# Substitutions in a nanobody against a cyanobacterial cAMP phosphodiesterase

The target, a cAMP phosphodiesterase from Cyanophyceae: MVGGTVAGFRPQGLVFVPRPFPARLAAVLVGTLSLAPLPSLAQAAAAAKPASMELMNDLSLAAAVNTCELAVESKVPVQSAVLSTAKAITYVVTSRYGGQIGNTTKLQPEQIANGAIIQTVARVKQGCYGKLNATDKKFVDEVMADFEKQVKAQGKKK

The starting nanobody, numbered sequentially along its chain: EVQLVESGGGLVQPGGSLRLSCAASGFTFSIYVLSWVRQAPGKGLEWIGRISKDGSTSYNPSLESLVTISRDNSKNTLYLQMNSLRAEDTATYYCARHHLNGGGGPLEETAYWGQGTTVTVSS

Here is the predicted structure of the unmutated complex.
Amino acid sequence: MVGGTVAGFRPQGLVFVPRPFPARLAAVLVGTLSLAPLPSLAQAAAAAKPASMELMNDLSLAAAVNTCELAVESKVPVQSAVLSTAKAITYVVTSRYGGQIGNTTKLQPEQIANGAIIQTVARVKQGCYGKLNATDKKFVDEVMADFEKQVKAQGKKK
Amino acid sequence: EVQLVESGGGLVQPGGSLRLSCAASGFTFSIYVLSWVRQAPGKGLEWIGRISKDGSTSYNPSLESLVTISRDNSKNTLYLQMNSLRAEDTATYYCARHHLNGGGGPLEETAYWGQGTTVTVSS
């Protein structure tokens, strides 16, 4: 499953199911803040742009790489590392992107964090899973099984 | 195996208080949203409230002044404190665990339920 998420499976194709992949304006936020003192119009424009799916994919990849390094090299529990990086991702989305990802409606912080947990854990399973201890493997498997069960249930509602 | 076991039900007089417990096992308790739900005899399900992993709560507005939900992650236990109980609070009380990626609504995305504990409020 190369491509940063569990591509081609229902969980990967439905990772952040309420978060479709459309447009982003990330350059507006960064470029505006780095320029000379700007009028309030520039601040208003920077505050309204949704996080792109490309950004979210890169953030979850960084979170998974970090989680794997901590779990394998430093024996930090995967649960602890994943929860910490999910808070960081949530902060970025809420503080810089209006709580929006792609073409979704505004998401609550808890929704963003839970999606980040799932996407990060999916990447950990594709990456360093074989090097994890039994407790960490159990946690990864639990999160993925819960997501797969939810996706199956939602498919039956349709 | 995910298990949720409610306890603490029984007979209580009107105006009394009761604390229900829900013992959880088979999953990472600390990361999930949990709810209390009740069903009075012959009635449909009524959502009481939920508690998020950070301890923040949301309640059914009609019950908010009567109930308090708490959790103890070190004991894998969810609690429901009920005060000023009335005959209409007679019901079977259930705890439920939501899916991790849930919509956040009262009964939406519930994955697992306990078998319930019965509370009878009678003078």
């Amino acid at each position: 499953m190369v491509g940063g998420t569990v591509a081609g499976f229902r969980p990967q194709g439905l990772v952040f199911v309420p978060r479709p992949f459309p447009a982003r304006l990330a350059a507006v936020l960064v470029g505006t803040l780095s320029l000379a003192p700007l009028p309030s119009l520039a601040q208003a424009a920077a505050a309204a742009k949704p996080a792109s799916m490309e950004l979210m994919n890169d953030l979850s990849l960084a979170a998974a790489v970090n989680t794997c390094e901590l779990a394998v090299e430093s024996k930090v529990p995967v649960q602890s590392a994943v929860l910490s990086t999910a808070k960081a991702i949530t902060y970025v989305v809420t503080s810089r992107y209006g709580g929006q990802i792609g073409n979704t409606t505004k998401l609550q912080p808890e929704q963003i964090a839970n999606g980040a947990i799932i996407q990060t854990v999916a990447r950990v399973k594709q990456g360093c899973y074989g090097k994890l201890n039994a407790t960490d493997k159990k946690f990864v498997d639990e999160v993925m099984a819960d997501f797969e069960k939810q996706v199956k249930a939602q498919g039956k509602k349709k | 195996e995910v298990q949720l076991v409610e306890s603490g039900g029984g007979l209580v007089q009107p105006g009394g208080s009761l604390r229900l417990s829900c013992a959880a096992s088979g999953f990472t308790f600390s990361i999930y949203v949990l709810s209390w739900v009740r069903q009075a005899p012959g009635k449909g399900l009524e959502w009481i409230g939920r508690i998020s992993k950070d301890g923040s709560t949301s309640y059914n507005p009609s019950l908010e002044s009567l109930v308090t939900i708490s959790r103890d992650n070190s004991k894998n236990t969810l609690y429901l404190q009920m005060n000023s109980l009335r005959a209409e609070d007679t019901a079977t009380y259930y705890c439920a665990r939501h899916h991790l990626n849930g919509g956040g609504g009262p009964l939406e995305e519930t994955a697992y339920w306990g078998q319930g504990t019965t509370v009878t409020v009678s003078s």

All structures and binding changes here are computed by a model, not measured.

## N101Q

How should N101Q rank against the starting design?

Prediction: Below it. In the binder's CDR3 loop, N101 rests against target I118 while its backbone hydrogen-bonds to target Q150. Glutamine keeps the amide but moves it one carbon farther out, which may spoil the fit. The candidate has no reliable modelled pose to confirm this.

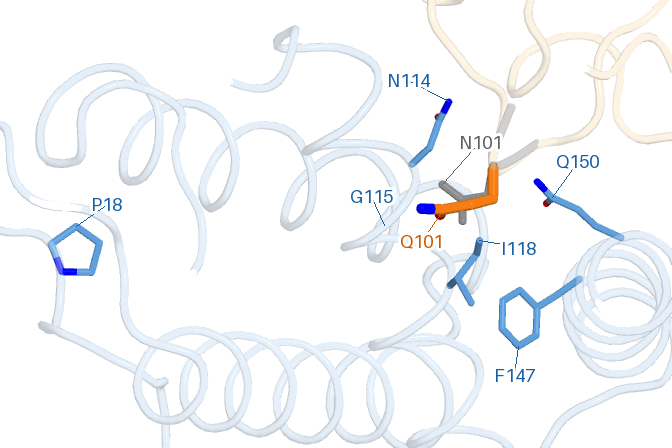
N101Q, with the old side chain in gray, the new one in orange, and target residues including I118 and Q150 in blue. These views use one predicted model apiece and draw its polar contacts as dashes; the discussion ignores those that don't recur across predictions.

## T28W+E109P

Is T28W+E109P affinity-enhancing, affinity-reducing or neutral?

Prediction: Strongly affinity-reducing. Binder T28, in CDR1, touches target F139 and hydrogen-bonds to target E142 through both side chain and backbone. Binder E109, in CDR3, hydrogen-bonds to target Q150. The new pose is uncertain: tryptophan may be too bulky, proline may distort the loop, or both.

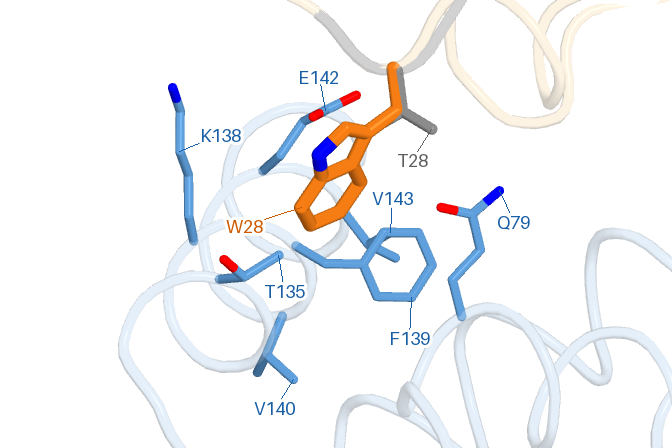
T28W overlaid on the earlier pose, near target F139 and E142.

## H99Q+L100S

Does H99Q+L100S make the nanobody a weaker binder?

Prediction: Yes, much weaker. In CDR3, H99 hydrogen-bonds to target D146 and lies against it, K149 and Q150. Binder L100 nestles among target N114, I117 and I118. A small, polar serine would probably give up that largely hydrophobic packing, though the candidate cannot be placed confidently and the two effects cannot be separated.

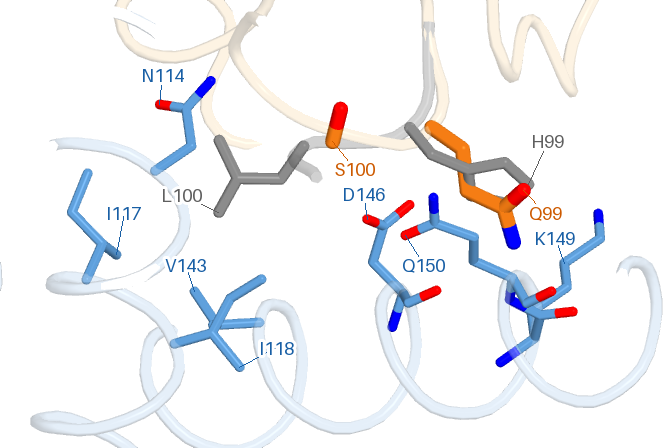
H99Q+L100S overlaid on the earlier pose, near target I117, I118 and D146.

## R97P

Is R97P likely to make the binder stickier?

Prediction: No, far less sticky. R97, at the base of CDR3, forms a salt bridge with target D146. No dependable pose emerges, but proline cannot supply that positive charge and may also strain the backbone.

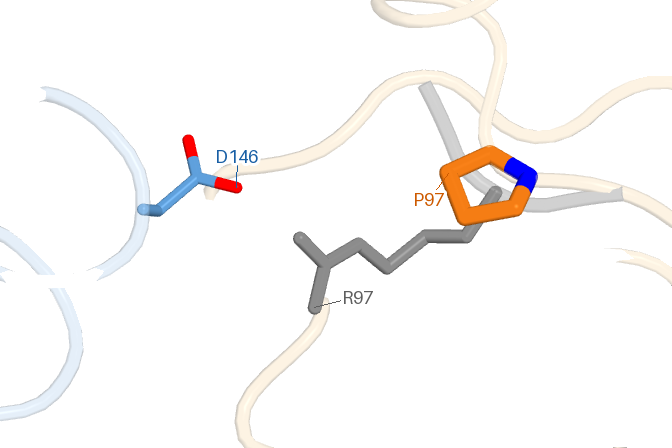
R97P overlaid on the earlier pose, with target D146.

## R97Y

In which direction does R97Y push binding?

Prediction: Sharply downward, again without a trustworthy pose. Tyrosine is easier on the backbone than proline and can hydrogen-bond, yet it too cannot form a salt bridge with target D146. The missing charge is the simplest explanation for both results.

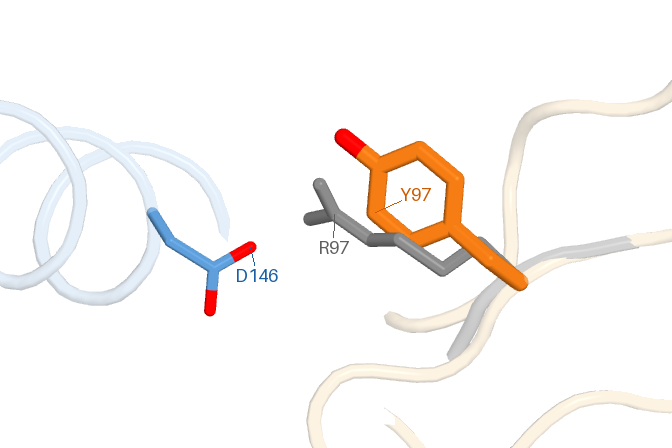
R97Y overlaid on the earlier pose, with target D146.

## Y32N

Would Y32N count as an affinity-maturing change?

Prediction: No, it erodes affinity severely. Binder Y32, in CDR1, both leans on target E142 and hydrogen-bonds to it. Asparagine is polar too, but probably too short to do both jobs. Where it would sit is unresolved.

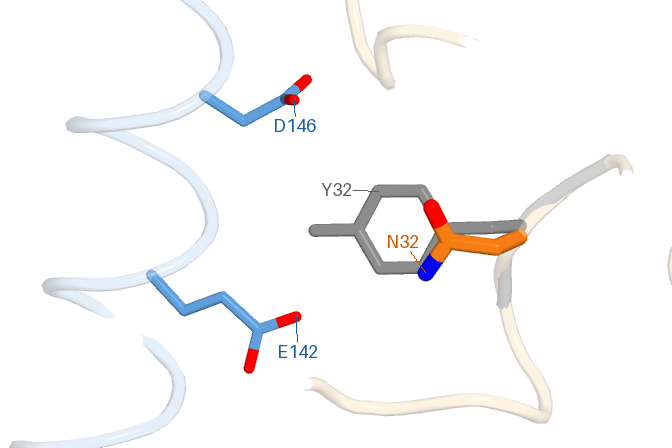
Y32N overlaid on the earlier pose, with target E142 and D146.

## I31L+Y32L

Where does I31L+Y32L rank against the current lead, still the starting design?

Prediction: Far below it. Binder I31 covers a hydrophobic patch formed by target L83 and F139. Leucine changes the branching at 31 and, at 32, removes the ring and hydroxyl that meet target E142. Either could matter, and the model offers no firm pose.

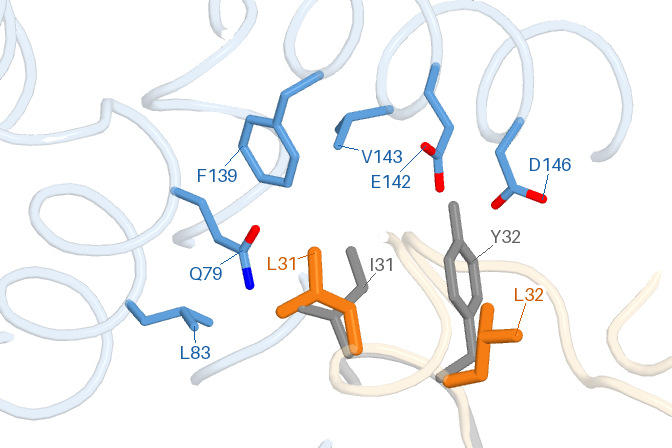
I31L+Y32L overlaid on the earlier pose, near target L83, F139 and E142.

## H99F

Does H99F enhance affinity, reduce it or leave it alone?

Prediction: It enhances affinity. Phenylalanine keeps histidine's packing against target K149 and Q150 but gives up its contacts with D146. The binder shifts, bringing its L100 against target V143 and losing hydrogen bonds from its S30 and Y112 to target Q79 and K149, respectively.

A larger, nonpolar ring may suit the hydrocarbon stretches of lysine and glutamine well enough to outweigh those losses. H99F becomes the current lead.

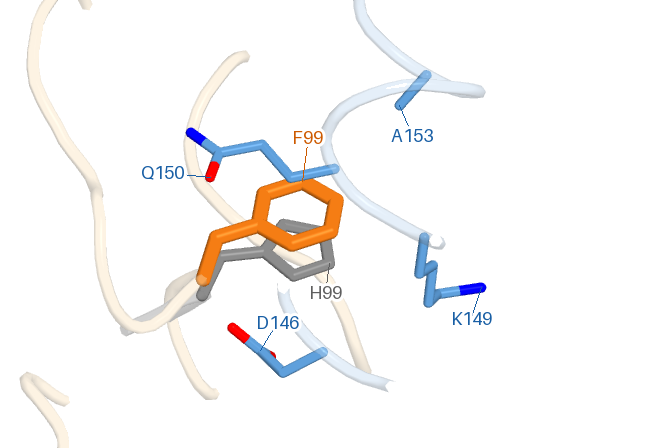
H99F beside target D146, K149 and Q150.

## N101G+A111D

Does N101G+A111D weaken binding?

Prediction: Yes, greatly. Both sites lie in CDR3. Glycine removes the side chain that meets target I118 and may loosen the loop. Aspartate adds a charge where binder A111 only grazes target K149. Without a credible pose, neither can be singled out.

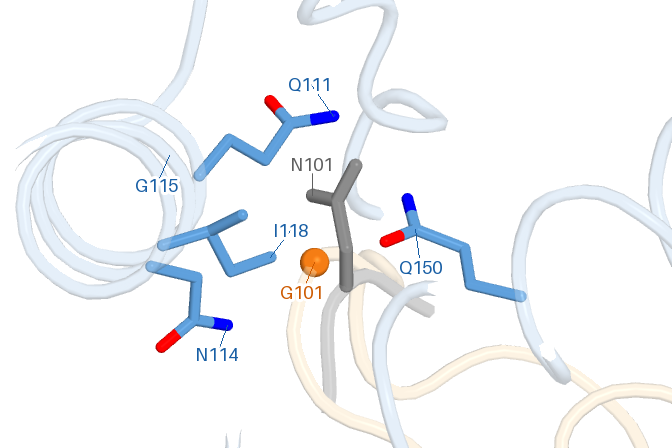
N101G near target N114, I118 and Q150.

## Y32R

Should Y32R make the binder stickier?

Prediction: No, much less sticky. Arginine looks like a natural partner for the acidic target E142, but the complex is no longer modelled with confidence. A flexible, charged chain apparently cannot replace tyrosine's combination of flat packing surface and hydrogen bond.

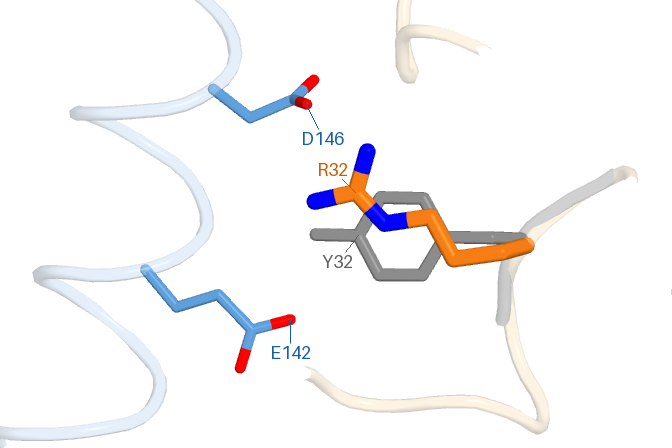
Y32R overlaid on the earlier pose, with target E142 and D146.

## V33A+N101L

Which way does V33A+N101L move binding?

Prediction: Upward. Binder L101 retains the contact with target I118 and the backbone hydrogen bond to Q150, and now also reaches target F147. Binder position 33, in CDR1, only brushes target E110 before and after, while binder L100 loses its contact with target V143.

Leucine settling between nonpolar side chains is a plausible source of the gain, although V33A may contribute. Both substitutions carry forward.

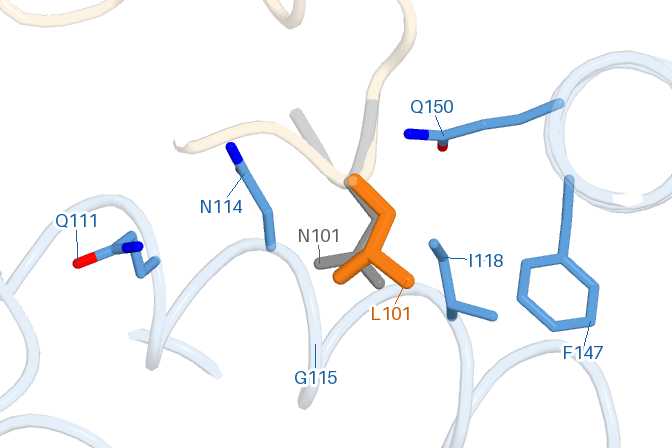
N101L beside target I118, F147 and Q150.

## F99N+L100F

Does F99N+L100F mature affinity?

Prediction: No, it erodes affinity heavily. Asparagine removes the ring lying on target K149 and Q150, and phenylalanine may crowd the spot where binder L100 fits against target N114 and I118. Both explanations are tentative, since the candidate's placement is unreliable.

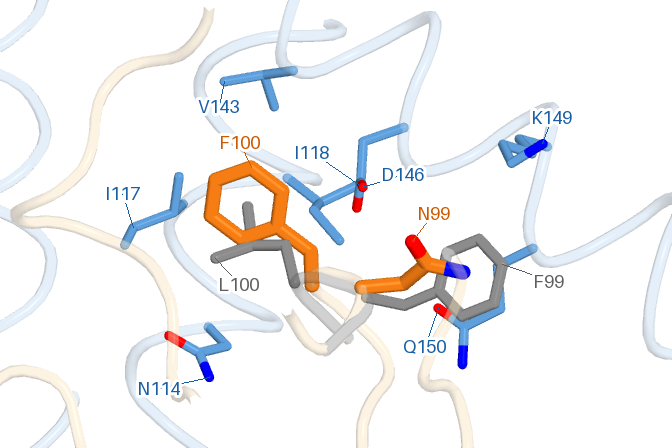
F99N+L100F overlaid on the earlier pose, near target N114, I118, K149 and Q150.

## Y32W

How does Y32W rank against the current lead?

Prediction: Far below it, with no convincing pose. Tryptophan is aromatic, but it is larger and lacks tyrosine's hydroxyl for bonding to target E142. Since asparagine and arginine also fare badly, this site seems to need tyrosine's particular shape and reach.

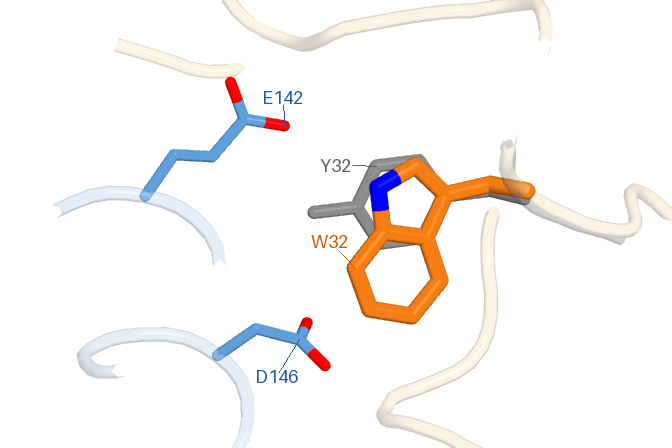
Y32W overlaid on the earlier pose, with target E142 and D146.

## S52G+K53S

Is S52G+K53S enhancing, reducing or neutral for affinity?

Prediction: Affinity-reducing. In CDR2, S52 hydrogen-bonds to target E110 and K53 to target N114. With shorter side chains, both bonds vanish, the binder shifts, and the replacements merely skim E110. The lost polar contacts probably explain the drop, though their individual shares are unknown.

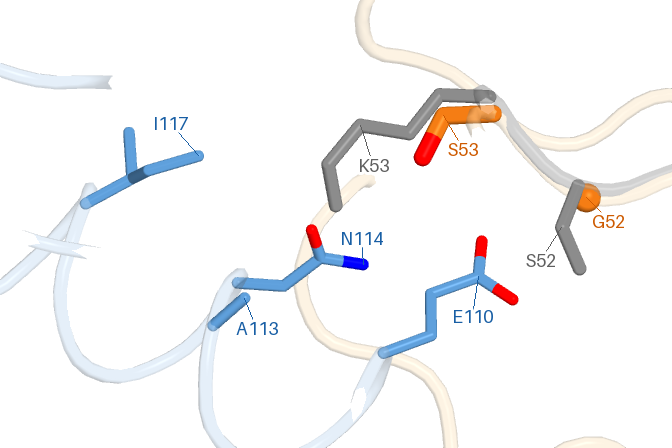
S52G+K53S near target E110 and N114.

## L34M

Does L34M make this a weaker binder?

Prediction: No, a stronger one. Neither leucine nor methionine at this CDR1 position makes sustained contact with the target. Elsewhere, the backbone of binder G102 gains a hydrogen bond to target Q150, and binder S52 loses its bond to target E110. Methionine may adjust the loops through internal packing, but the contacts alone do not explain the gain. L34M joins the current lead.

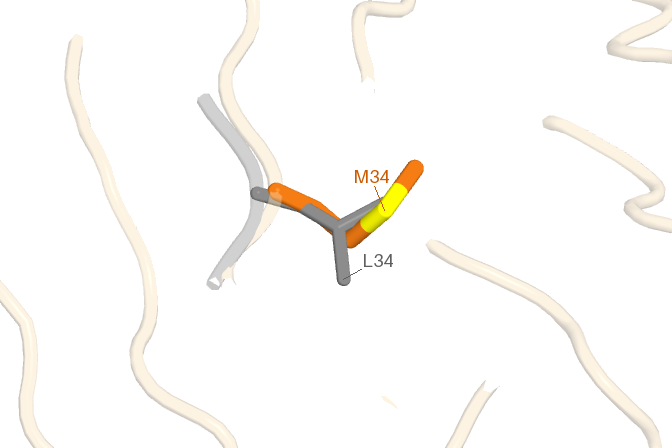
L34M, with no target residue close enough to draw.

## E109D+T110I

Is E109D+T110I likely to make the binder stickier?

Prediction: Yes, likely stickier. In the current lead, binder E109 no longer holds its original hydrogen bond to target Q150, and neither of these CDR3 positions engages the target consistently before or after the change. A shorter acid and a more hydrophobic neighbor might influence loop shape, but the contacts give no explanation. Both substitutions are kept.

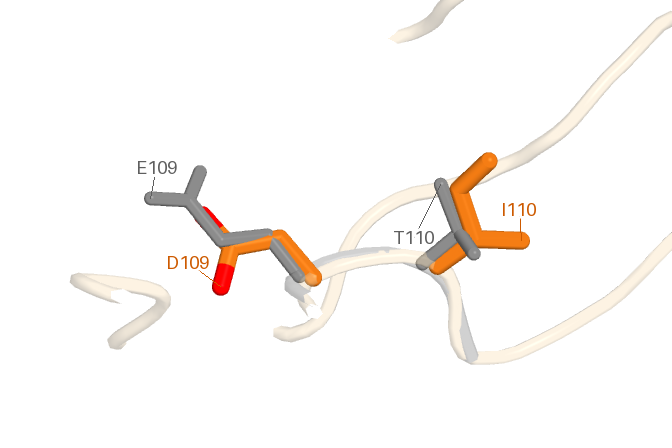
E109D+T110I, with no target residue near enough to show.

## The resulting nanobody

The best design overall carries V33A+L34M+H99F+N101L+E109D+T110I. It is predicted to bind far better than the start, with a confidently modelled interface.

Its sequence: EVQLVESGGGLVQPGGSLRLSCAASGFTFSIYAMSWVRQAPGKGLEWIGRISKDGSTSYNPSLESLVTISRDNSKNTLYLQMNSLRAEDTATYYCARHFLLGGGGPLEDIAYWGQGTTVTVSS

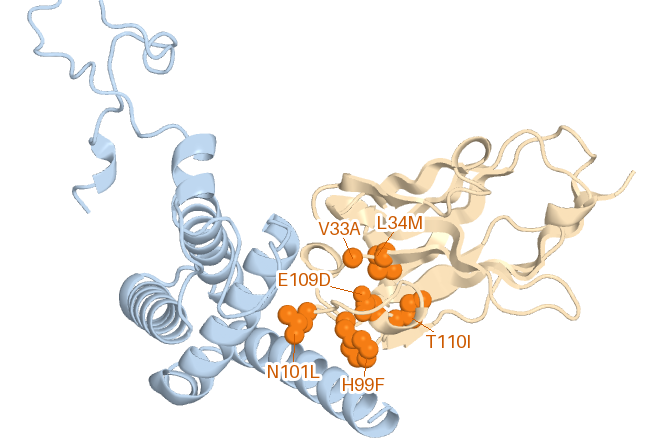
The final complex, with the target in pale blue, the binder in pale orange, and side chains that differ from the start as orange spheres.

## What this target wants from a binder

The predictions favor a hydrophobic run in CDR3 set against the target's helices: binder F99 on target K149 and Q150, binder L100 on target N114 and I118, and binder L101 on target I118 and F147. The loop's backbone adds hydrogen bonds to target N114, D146 and Q150. From CDR1, I31 supplies further nonpolar packing on target L83 and F139.

Around that core, they favor specific polar partners, most clearly a positively charged arginine at 97 for target D146 and a tyrosine at 32 for target E142. The best design also keeps hydrogen bonds from binder T28 to target E142 and binder K53 to target N114, plus a salt bridge from binder R50, never varied here, to target E110.

They disfavor replacing binder Y32 or R97, lengthening 101 to glutamine, and trimming 52 and 53 together. Paired changes that disturb binder T28, I31 or L100, or put glycine at 101, also fare poorly. With the anchors preserved, positions off the contact surface, such as 34 and the 109–110 pair, can still improve predicted binding.